# Mutating a minibinder against FlgN

The target is the flagellar protein FlgN from Bacillota.

Target sequence: MEPLFFELTEVLKQQKEVVKEMLTTAETQNEALRNVDVEALNDALKQLTIQTQQMAKLDPEREELQRKLENELGLNPGASVKEMLEKAPVDIKIELKQVQMELRKDFNKLQELNQLNKLLTKKAIQINSSIMKMYNPNDSQTYQGSGEVKSKDQSTKMLNKTV

Starting minibinder: RRRRRRRRFREFEESLEDAEKEIKEIMKNDDDDEGEKRVRLIVLITRANEIVKELLRDLFEDF

Folding the sequences together gives this model.
């Protein structure tokens, strides 16, 4: 049981470091959007890809460790980390709680910055779409008239499916 | 729940690879209008970023 808590804490620490890298990438994206720097945006996307692959390796490890802890602690499936913390050994509990709190804090910062970058992106698209309408007034008045810019929907069907 | 999350990661990787290929093709094409090229690249990069952000949100729901 104590080894499982130690392993969980170590995986969470690694996830925390990846989130810190994602924060740096999101700050780079923010700067690139304000400068309309497409190459910097593409480079940031490549960094985000690597970071997501790192998370894809770590998250199954976290999930398996939590599953094992659920079983050993007699908790119901889907038990929260908070419930597990209450049963953690004292020498591990403080560190695990701190890592979980820091990870949640950094994730919230990341989500806030990503939302700001999303707004900046929408603004950049609107400005460039208005320029295109000035050159092609006889066509559809928006990229939505072309269907494929509406098919931002086709990739965003996975994203904009309700909030 | 855990199988769905792994499937979404695989779908993300495929979508991202497709986006990277399309971005490269757009950047190499000298015939396209630079303004239209820029808009297409911003849209593609934004689409990929939103997929990643949604997967991250799903990851952290359990923390």
């Amino acid at each position: 049981m104590e080894p499982l808590f130690f392993e969980l804490t170590e995986v969470l620490k690694q996830q925390k470091e990846v989130v810190k890298e994602m924060l740096t990438t999101a700050e780079t994206q923010n700067e690139a959007l304000r400068n309309v720097d497409v190459e910097a945006l593409n480079d940031a996307l490549k960094q985000l890809t690597i970071q997501t692959q790192q998370m894809a390796k770590l998250d199954p490890e976290r999930e398996e460790l939590q599953r094992k802890l659920e079983n050993e602690l007699g908790l119901n499936p889907g038990a929260s980390v908070k419930e597990m913390l209450e049963k953690a050994p004292v020498d591990i509990k403080i560190e695990l709680k701190q890592v979980q709190m820091e990870l949640r804090k950094d994730f919230n910062k990341l989500q806030e910055l990503n939302q700001l970058n999303k707004l900046l992106t929408k603004k950049a698209i609107q400005i460039n779409s208005s320029i295109m309408k000035m050159y092609n007034p006889n066509d559809s008045q928006t990229y939505q008239g072309s269907g494929e810019v509406k098919s931002k929907d086709q990739s965003t069907k996975m994203l904009n499916k309700t909030v | 729940r855990r199988r769905r999350r792994r499937r979404r990661f695989r779908e993300f990787e495929e979508s991202l690879e497709d986006a990277e290929k399309e971005i490269k093709e757009i950047m190499k094409n000298d015939d396209d209008d630079e303004g239209e090229k820029r808009v297409r690249l911003i849209v593609l990069i934004t689409r990929a970023n939103e997929i990643v952000k949604e997967l991250l949100r799903d990851l952290f729901e359990d923390f």

All structures and verdicts on binding here are computed predictions, and none has been tested by experiment.

## The flanks of the binder's helices

The first variant changes arginine 47 to leucine and glutamate 54 to threonine, a pair predicted to be harmful. In the parent sequence, both sit on helix 2: Arg47 only grazes the target's Leu159, and Glu54 has no stable partner. The variant cannot be placed on the target with confidence, which such sparse contacts do not explain.

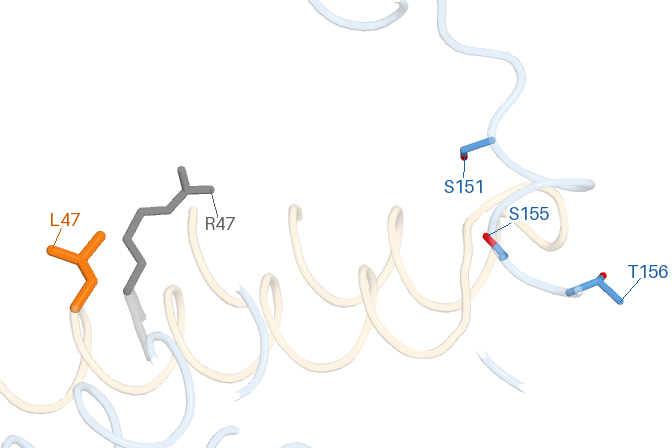
Arginine 47 to leucine near the target's Ser151, Ser155 and Thr156, with the old side chain gray, the new one orange and target residues blue. Each close-up shows one of several predicted models, with close polar atoms joined by dashes; some don't hold up in repeat predictions, and the text doesn't count them.

On helix 1, changing glutamate 13 to aspartate and methionine 27 to lysine is inferior by the score. Glu13 brushes the target's Gln53, and Met27 brushes its Glu39 and Asn42. Again no reliable binding mode emerges, so the cause is unclear.

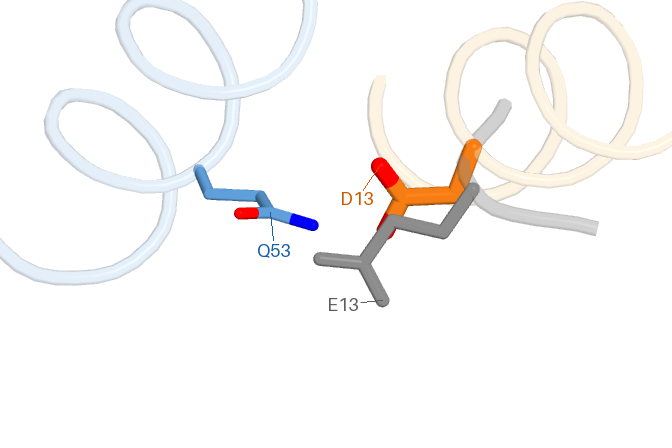
Glutamate 13 to aspartate, beside the target's Gln53.

## Along the face of helix 2

Asparagine 49 to leucine, combined with phenylalanine 60 to lysine, is predicted to be helpful, and this variant becomes the parent sequence. Asn49 hydrogen-bonds to the target's Gln29; Leu49 instead lies against its Asn114, Asn117 and Lys118, with a backbone hydrogen bond to Asn114. Lys60 keeps the phenylalanine's contact with the target's Phe107 and adds hydrogen bonds to Asn108 and Gln111. Lysine plausibly suits this spot because its carbon chain can cover a ring while its amine reaches polar neighbors, though either mutation could account for the gain.

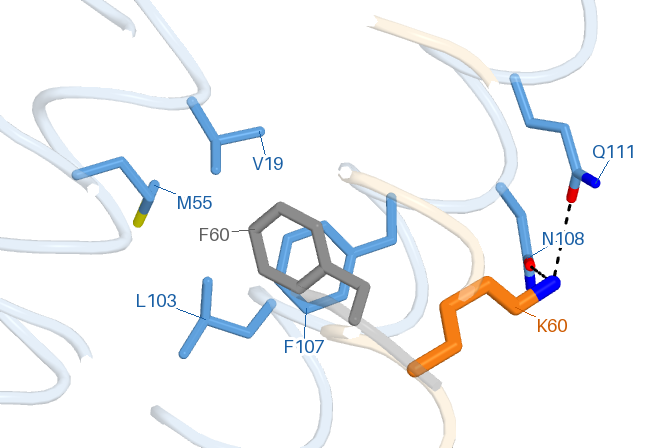
Phenylalanine 60 to lysine, with target residues including Phe107, Asn108 and Gln111.

Next come glutamate 13 to tyrosine and leucine 56 to phenylalanine, which together are inferior by the score. Tyr13 adds contact with the target's Thr49 and a hydrogen bond to its Gln53. Phe56 keeps the target's Phe107 and Leu110, but trades Gln111 for Val19 and Met22. The binder's Leu41, Ile42 and Leu49 each lose a contact, so the larger rings may be shifting helix 2.

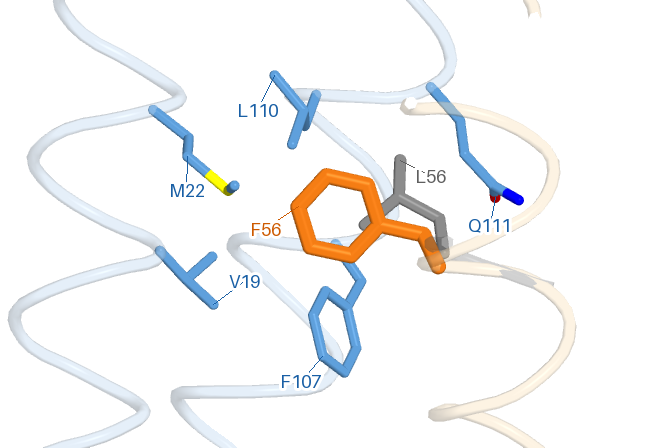
Leucine 56 to phenylalanine, among the target's Val19, Met22, Phe107, Leu110 and Gln111.

Changing isoleucine 42 to valine and leucine 59 to arginine is predicted to be very harmful. In the parent sequence, Ile42 rests on the target's Thr121, Ala124 and Ile125, and Leu59 on its Met55, Asp59 and Phe107. The variant has no dependable modelled position. Shortening one hydrophobic anchor while pushing a charge into the other is a likely cause.

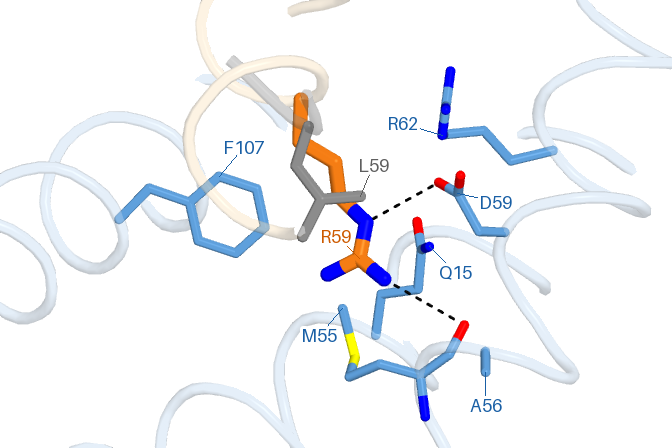
Leucine 59 to arginine, with target residues including Met55, Asp59, Arg62 and Phe107.

Aspartate 31 to serine with threonine 46 to methionine is predicted to be harmless, but brings no gain and is not kept. Position 31, in a binder loop, has no lasting target contact in either form. Met46 replaces a hydrogen bond to the target's Thr121 with packing across Lys118, Thr121 and Lys122, apparently an even trade.

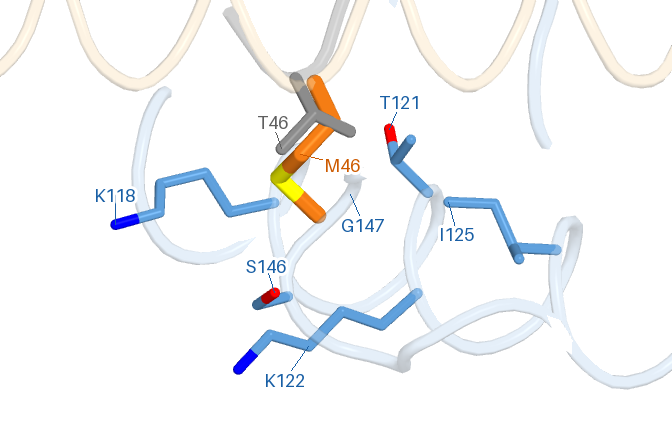
Threonine 46 to methionine, near target residues including Lys118, Thr121 and Lys122.

The score rates glutamate 50 to lysine plus valine 52 to serine as inferior. Reversing the charge at position 50 removes a salt bridge to the target's Lys118. Val52 fits against the target's Met22, Leu48 and Asn114, whereas the small, polar serine only skims Leu48. Either loss could explain the result.

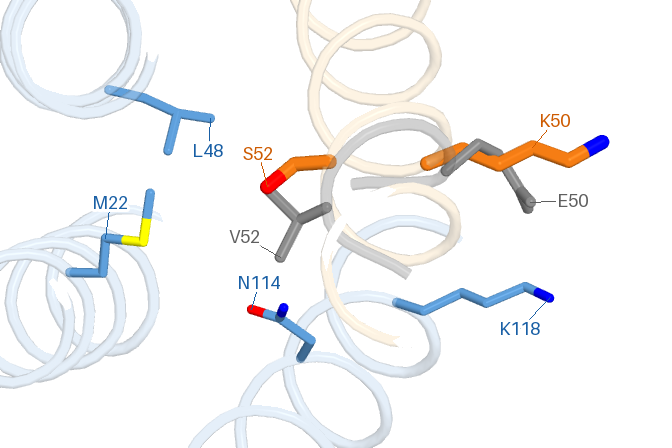
Valine 52 to serine and glutamate 50 to lysine, with the target's Met22, Leu48, Asn114 and Lys118.

Alone, lysine 53 to glycine is predicted to be harmless, and the parent sequence stays as it is. The mutation removes a positive charge near the target's Lys118 and leaves a faint contact with its Asn114. Any relief from repulsion may be offset by glycine's poor support for a helix, or by lost contacts such as the salt bridge from the binder's Arg5 to the target's Asp59.

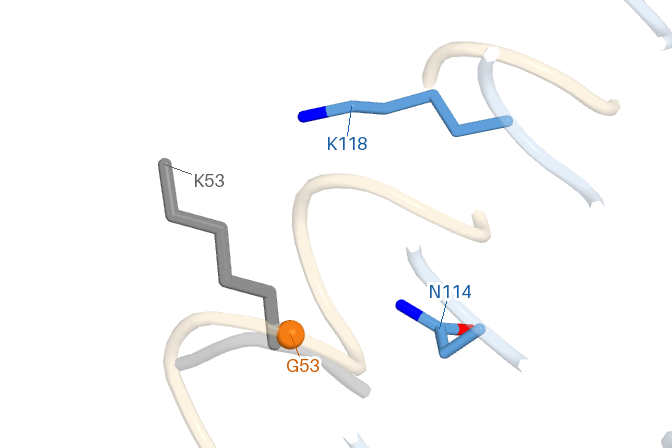
Lysine 53 to glycine, beside the target's Asn114 and Lys118.

Arginine 6 to asparagine and isoleucine 45 to threonine leave the score about level and are not adopted. Arg6 leans on the target's Pro60, and Ile45 on its Leu41 and Leu45. Both replacements make only glancing contacts, with Thr45 also nearing the target's Gln29 and Thr121. These positions seem to tolerate smaller, polar side chains.

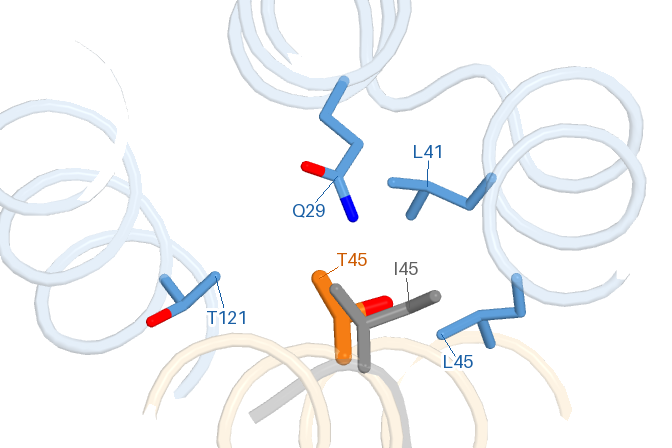
Isoleucine 45 to threonine, among the target's Gln29, Leu41, Leu45 and Thr121.

## The middle of helix 1

A variant with leucine 16 to valine and valine 39 to isoleucine is predicted to be harmful. Leu16 spans the target's Leu48, Thr49 and Thr52, while the shorter valine meets Leu45 and Thr49. The binder's Phe12 picks up Leu48 and Thr52, but its Ile23, Ile45 and Leu59 each lose a contact. Position 39 touches the target's Asn128 either way, so position 16 is the likelier cause, though it is not tested alone.

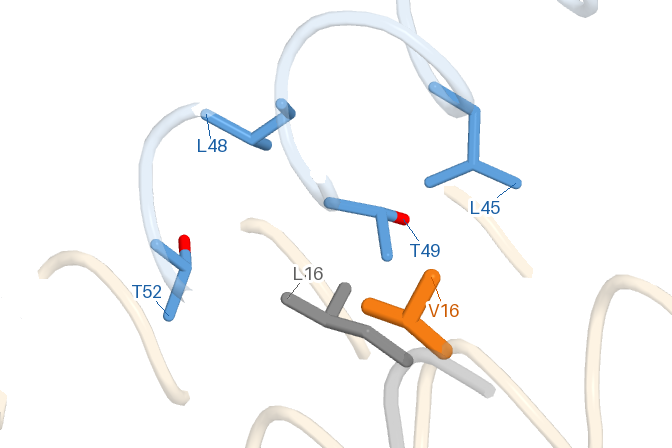
Leucine 16 to valine, with the target's Leu45, Leu48, Thr49 and Thr52.

The single mutation alanine 19 to lysine is inferior by the score. Alanine lightly touches the target's Leu45, whereas lysine finds no steady partner, and the binder's Arg5, Leu16 and Leu41 lose contacts. A long, charged side chain probably fits poorly beside this hydrophobic residue.

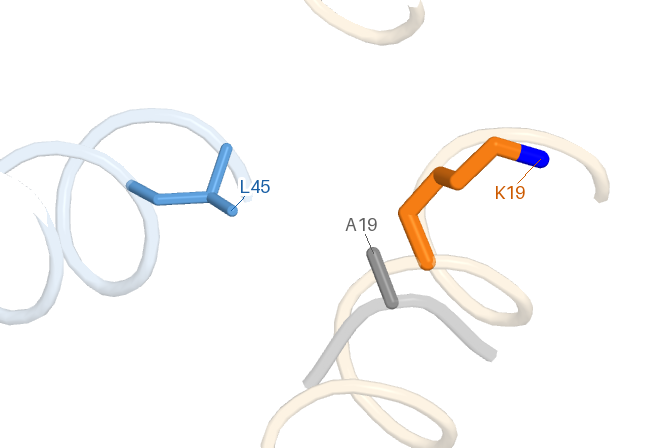
Alanine 19 to lysine, next to the target's Leu45.

## The two ends of the interface

Isoleucine 42 to leucine and glutamine in place of threonine 46 are superior by the score, and both enter the parent sequence. Leu42 keeps the target's Thr121, Ala124 and Ile125 as partners. Gln46 gives up the hydrogen bond to Thr121 and settles on Ile125, while the binder's Glu36 gains contact with the target's Met132. Both new residues favor helices more than the beta-branched ones they replace, which may help alongside the adjusted packing.

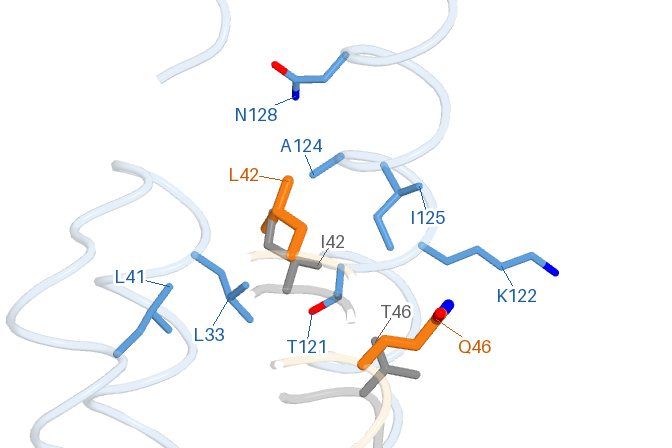
Isoleucine 42 to leucine and threonine 46 to glutamine, with target residues including Thr121, Ala124 and Ile125.

Pairing phenylalanine 9 to tyrosine with lysine 53 to proline is predicted to be harmful. Either ring at position 9 covers the target's Met55, Ala56 and Asp59. Pro53 just grazes the target's Gln111, Asn114 and Lys118, and the binder's Leu49 loses its backbone hydrogen bond to Asn114. Since glycine is tolerated at position 53, a proline-induced distortion of helix 2 seems more likely than a need for lysine.

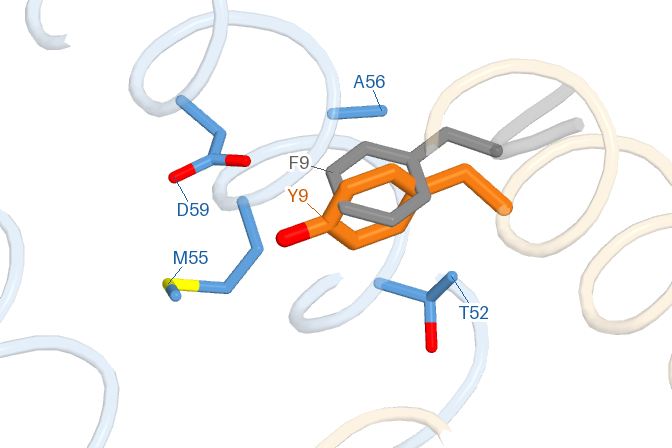
Phenylalanine 9 to tyrosine, with the target's Thr52, Met55, Ala56 and Asp59.

With leucine 55 to glycine and phenylalanine 63 to leucine, the design is inferior by the score. Gly55 loses light contacts with the target's Met22 and Thr52 and may loosen the helix. The terminal Phe63 nestles among the target's Leu12, Val81, Leu103 and Phe107. Leucine keeps the last two and forms backbone hydrogen bonds to Val81, Lys82 and Gln100, but no longer reaches Leu12, suggesting that it underfills the pocket.

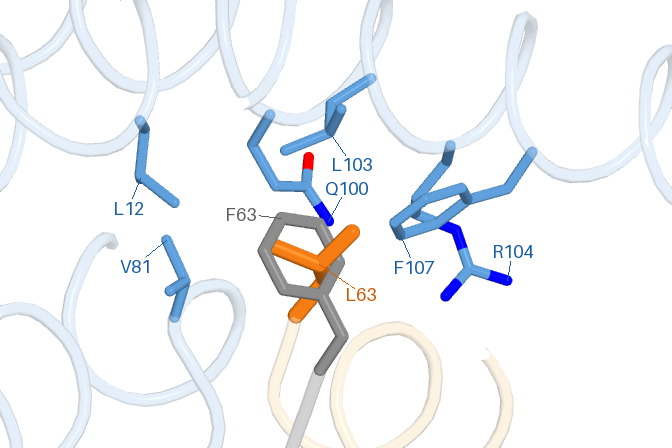
Phenylalanine 63 to leucine, with target residues including Leu12, Val81, Leu103 and Phe107.

Isoleucine 23 to histidine together with valine 39 to asparagine is predicted to be harmless, without earning a place in the parent sequence. Position 23 moves from the target's Asn42 and Leu45 to its Leu45 and Lys46. Asn39 exchanges firm packing on the target's Asn128 for slight contacts from Ile125 to Met132. Neither site appears to require a branched hydrophobic residue.

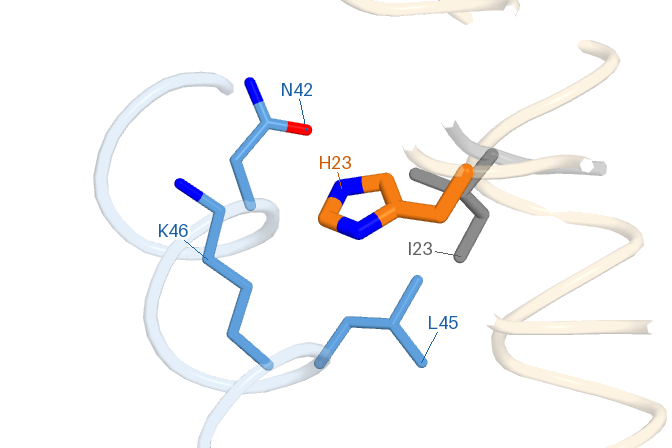
Isoleucine 23 to histidine near the target's Asn42, Leu45 and Lys46, with the old binder laid onto the new pose.

## The binder's tail and the region around its central loop

Mutating glutamate 36 to valine and aspartate 62 to proline is predicted to be helpful, and both changes carry forward. Val36 keeps the contact with the target's Met132, now with a nonpolar side chain that suits methionine. Asp62 forms a salt bridge with the target's Arg62 but also lies near its like-charged Glu63. Pro62 gives up both charge interactions, still rests on Arg62 and makes a backbone hydrogen bond to the target's Val81. Unlike position 53, this site is in a loop, where proline's rigidity may steady the tail.

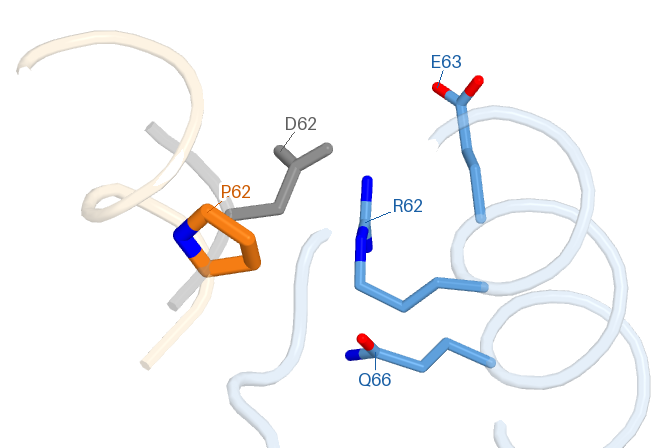
Aspartate 62 to proline, beside the target's Arg62, Glu63 and Gln66.

Arginine 38 to lysine with glutamine 46 to aspartate makes little difference to the score and is set aside. Lys38 retains the target's Val36 but loses its Asn128. Asp46 leaves the target's Ile125 to form salt bridges with Lys118 and Lys122. The charges are complementary, but lost packing, including that of the binder's Glu50 on Lys118, may cancel the benefit.

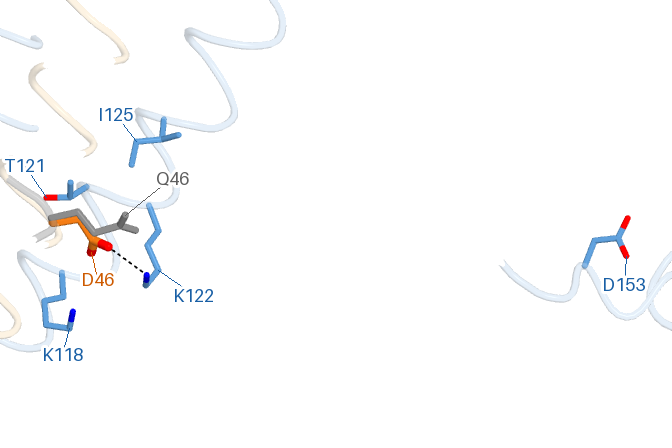
Glutamine 46 to aspartate, with target residues including Lys118, Lys122 and Ile125.

The combination of alanine 48 to tyrosine and phenylalanine 63 to isoleucine is predicted to be harmful. Tyr48 turns a slight touch on the target's Leu45 into packing on Leu45 and Leu48, but the binder's Glu13 and Glu17 lose the target's Gln53. Ile63 gains backbone hydrogen bonds to the target's Val81 and Lys82 while losing Leu12, Arg62 and Phe107. Both aliphatic replacements for Phe63 thus miss Leu12, which argues for the ring, although each comes with a second mutation.

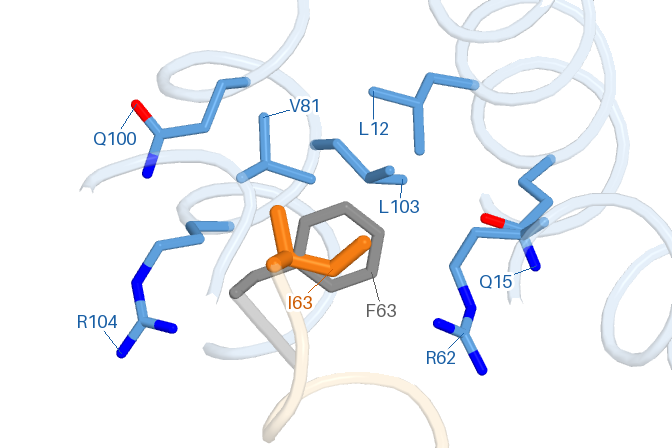
Phenylalanine 63 to isoleucine, with target residues including Leu12, Arg62, Val81 and Leu103.

Isoleucine 23 to alanine, on its own, is superior by the score and is kept. Ile23 presses on the target's Asn42 and Leu45, which alanine hardly reaches. Elsewhere, the binder's Leu16 gains a backbone hydrogen bond to the target's Thr49, Glu17 packs on that same threonine, and Arg38 meets the target's Val38. Removing bulk may let helix 1 seat better, a benefit that the larger histidine would not offer.

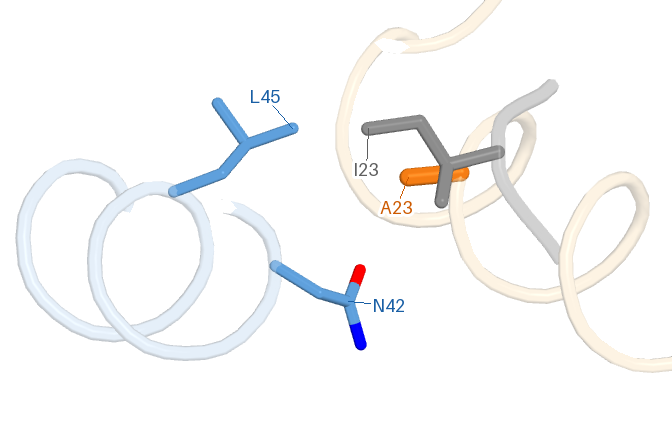
Isoleucine 23 to alanine, beside the target's Asn42 and Leu45.

## The whole interface

This variant is the best overall, far superior to the start by the score and with a confidently predicted interface. It carries Ala23, Val36, Leu42, Gln46, Leu49, Lys60 and Pro62.

Final sequence: RRRRRRRRFREFEESLEDAEKEAKEIMKNDDDDEGVKRVRLLVLIQRALEIVKELLRDLKEPF

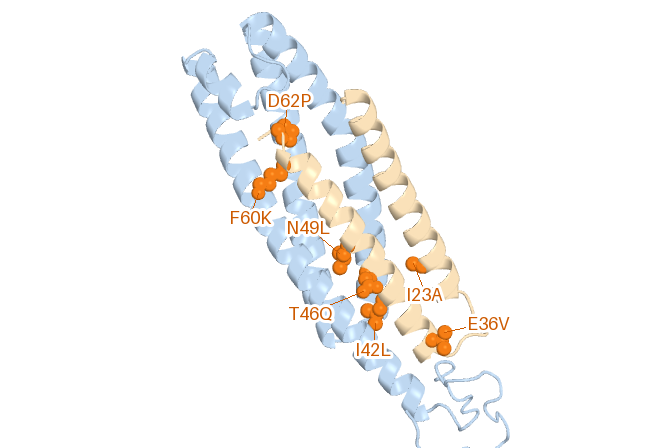
The final complex, with the target pale blue, the binder pale orange and side chains that differ from the start shown as orange spheres.

The predictions favor a hydrophobic stripe along binder helix 2: Leu42 on the target's Ala124 and Ile125, Leu49 on Asn117 and Lys118, Val52 on Leu48, and Leu56 and Leu59 around Phe107. The binder's aromatic Phe63 extends this into the pocket at the target's Leu12 and Leu103. On helix 1, the favored design has leucine at position 16, against the target's Thr49 and Thr52, and alanines at 19 and 23, near its Leu45.

At the margins, the predictions favor the binder's Glu50 opposite the target's Lys118, Lys60 reaching Asn108 and Gln111, Val36 against Met132, and Pro62 in the tail. Binder position 46 accepts varied side chains. The predictions disfavor lysine at 19 and, on the evidence of paired mutations, charge at 59, charge reversal at 50, smaller anchors at 16, 42, 52 or 63, large rings at 48 or 56, and proline within helix 2.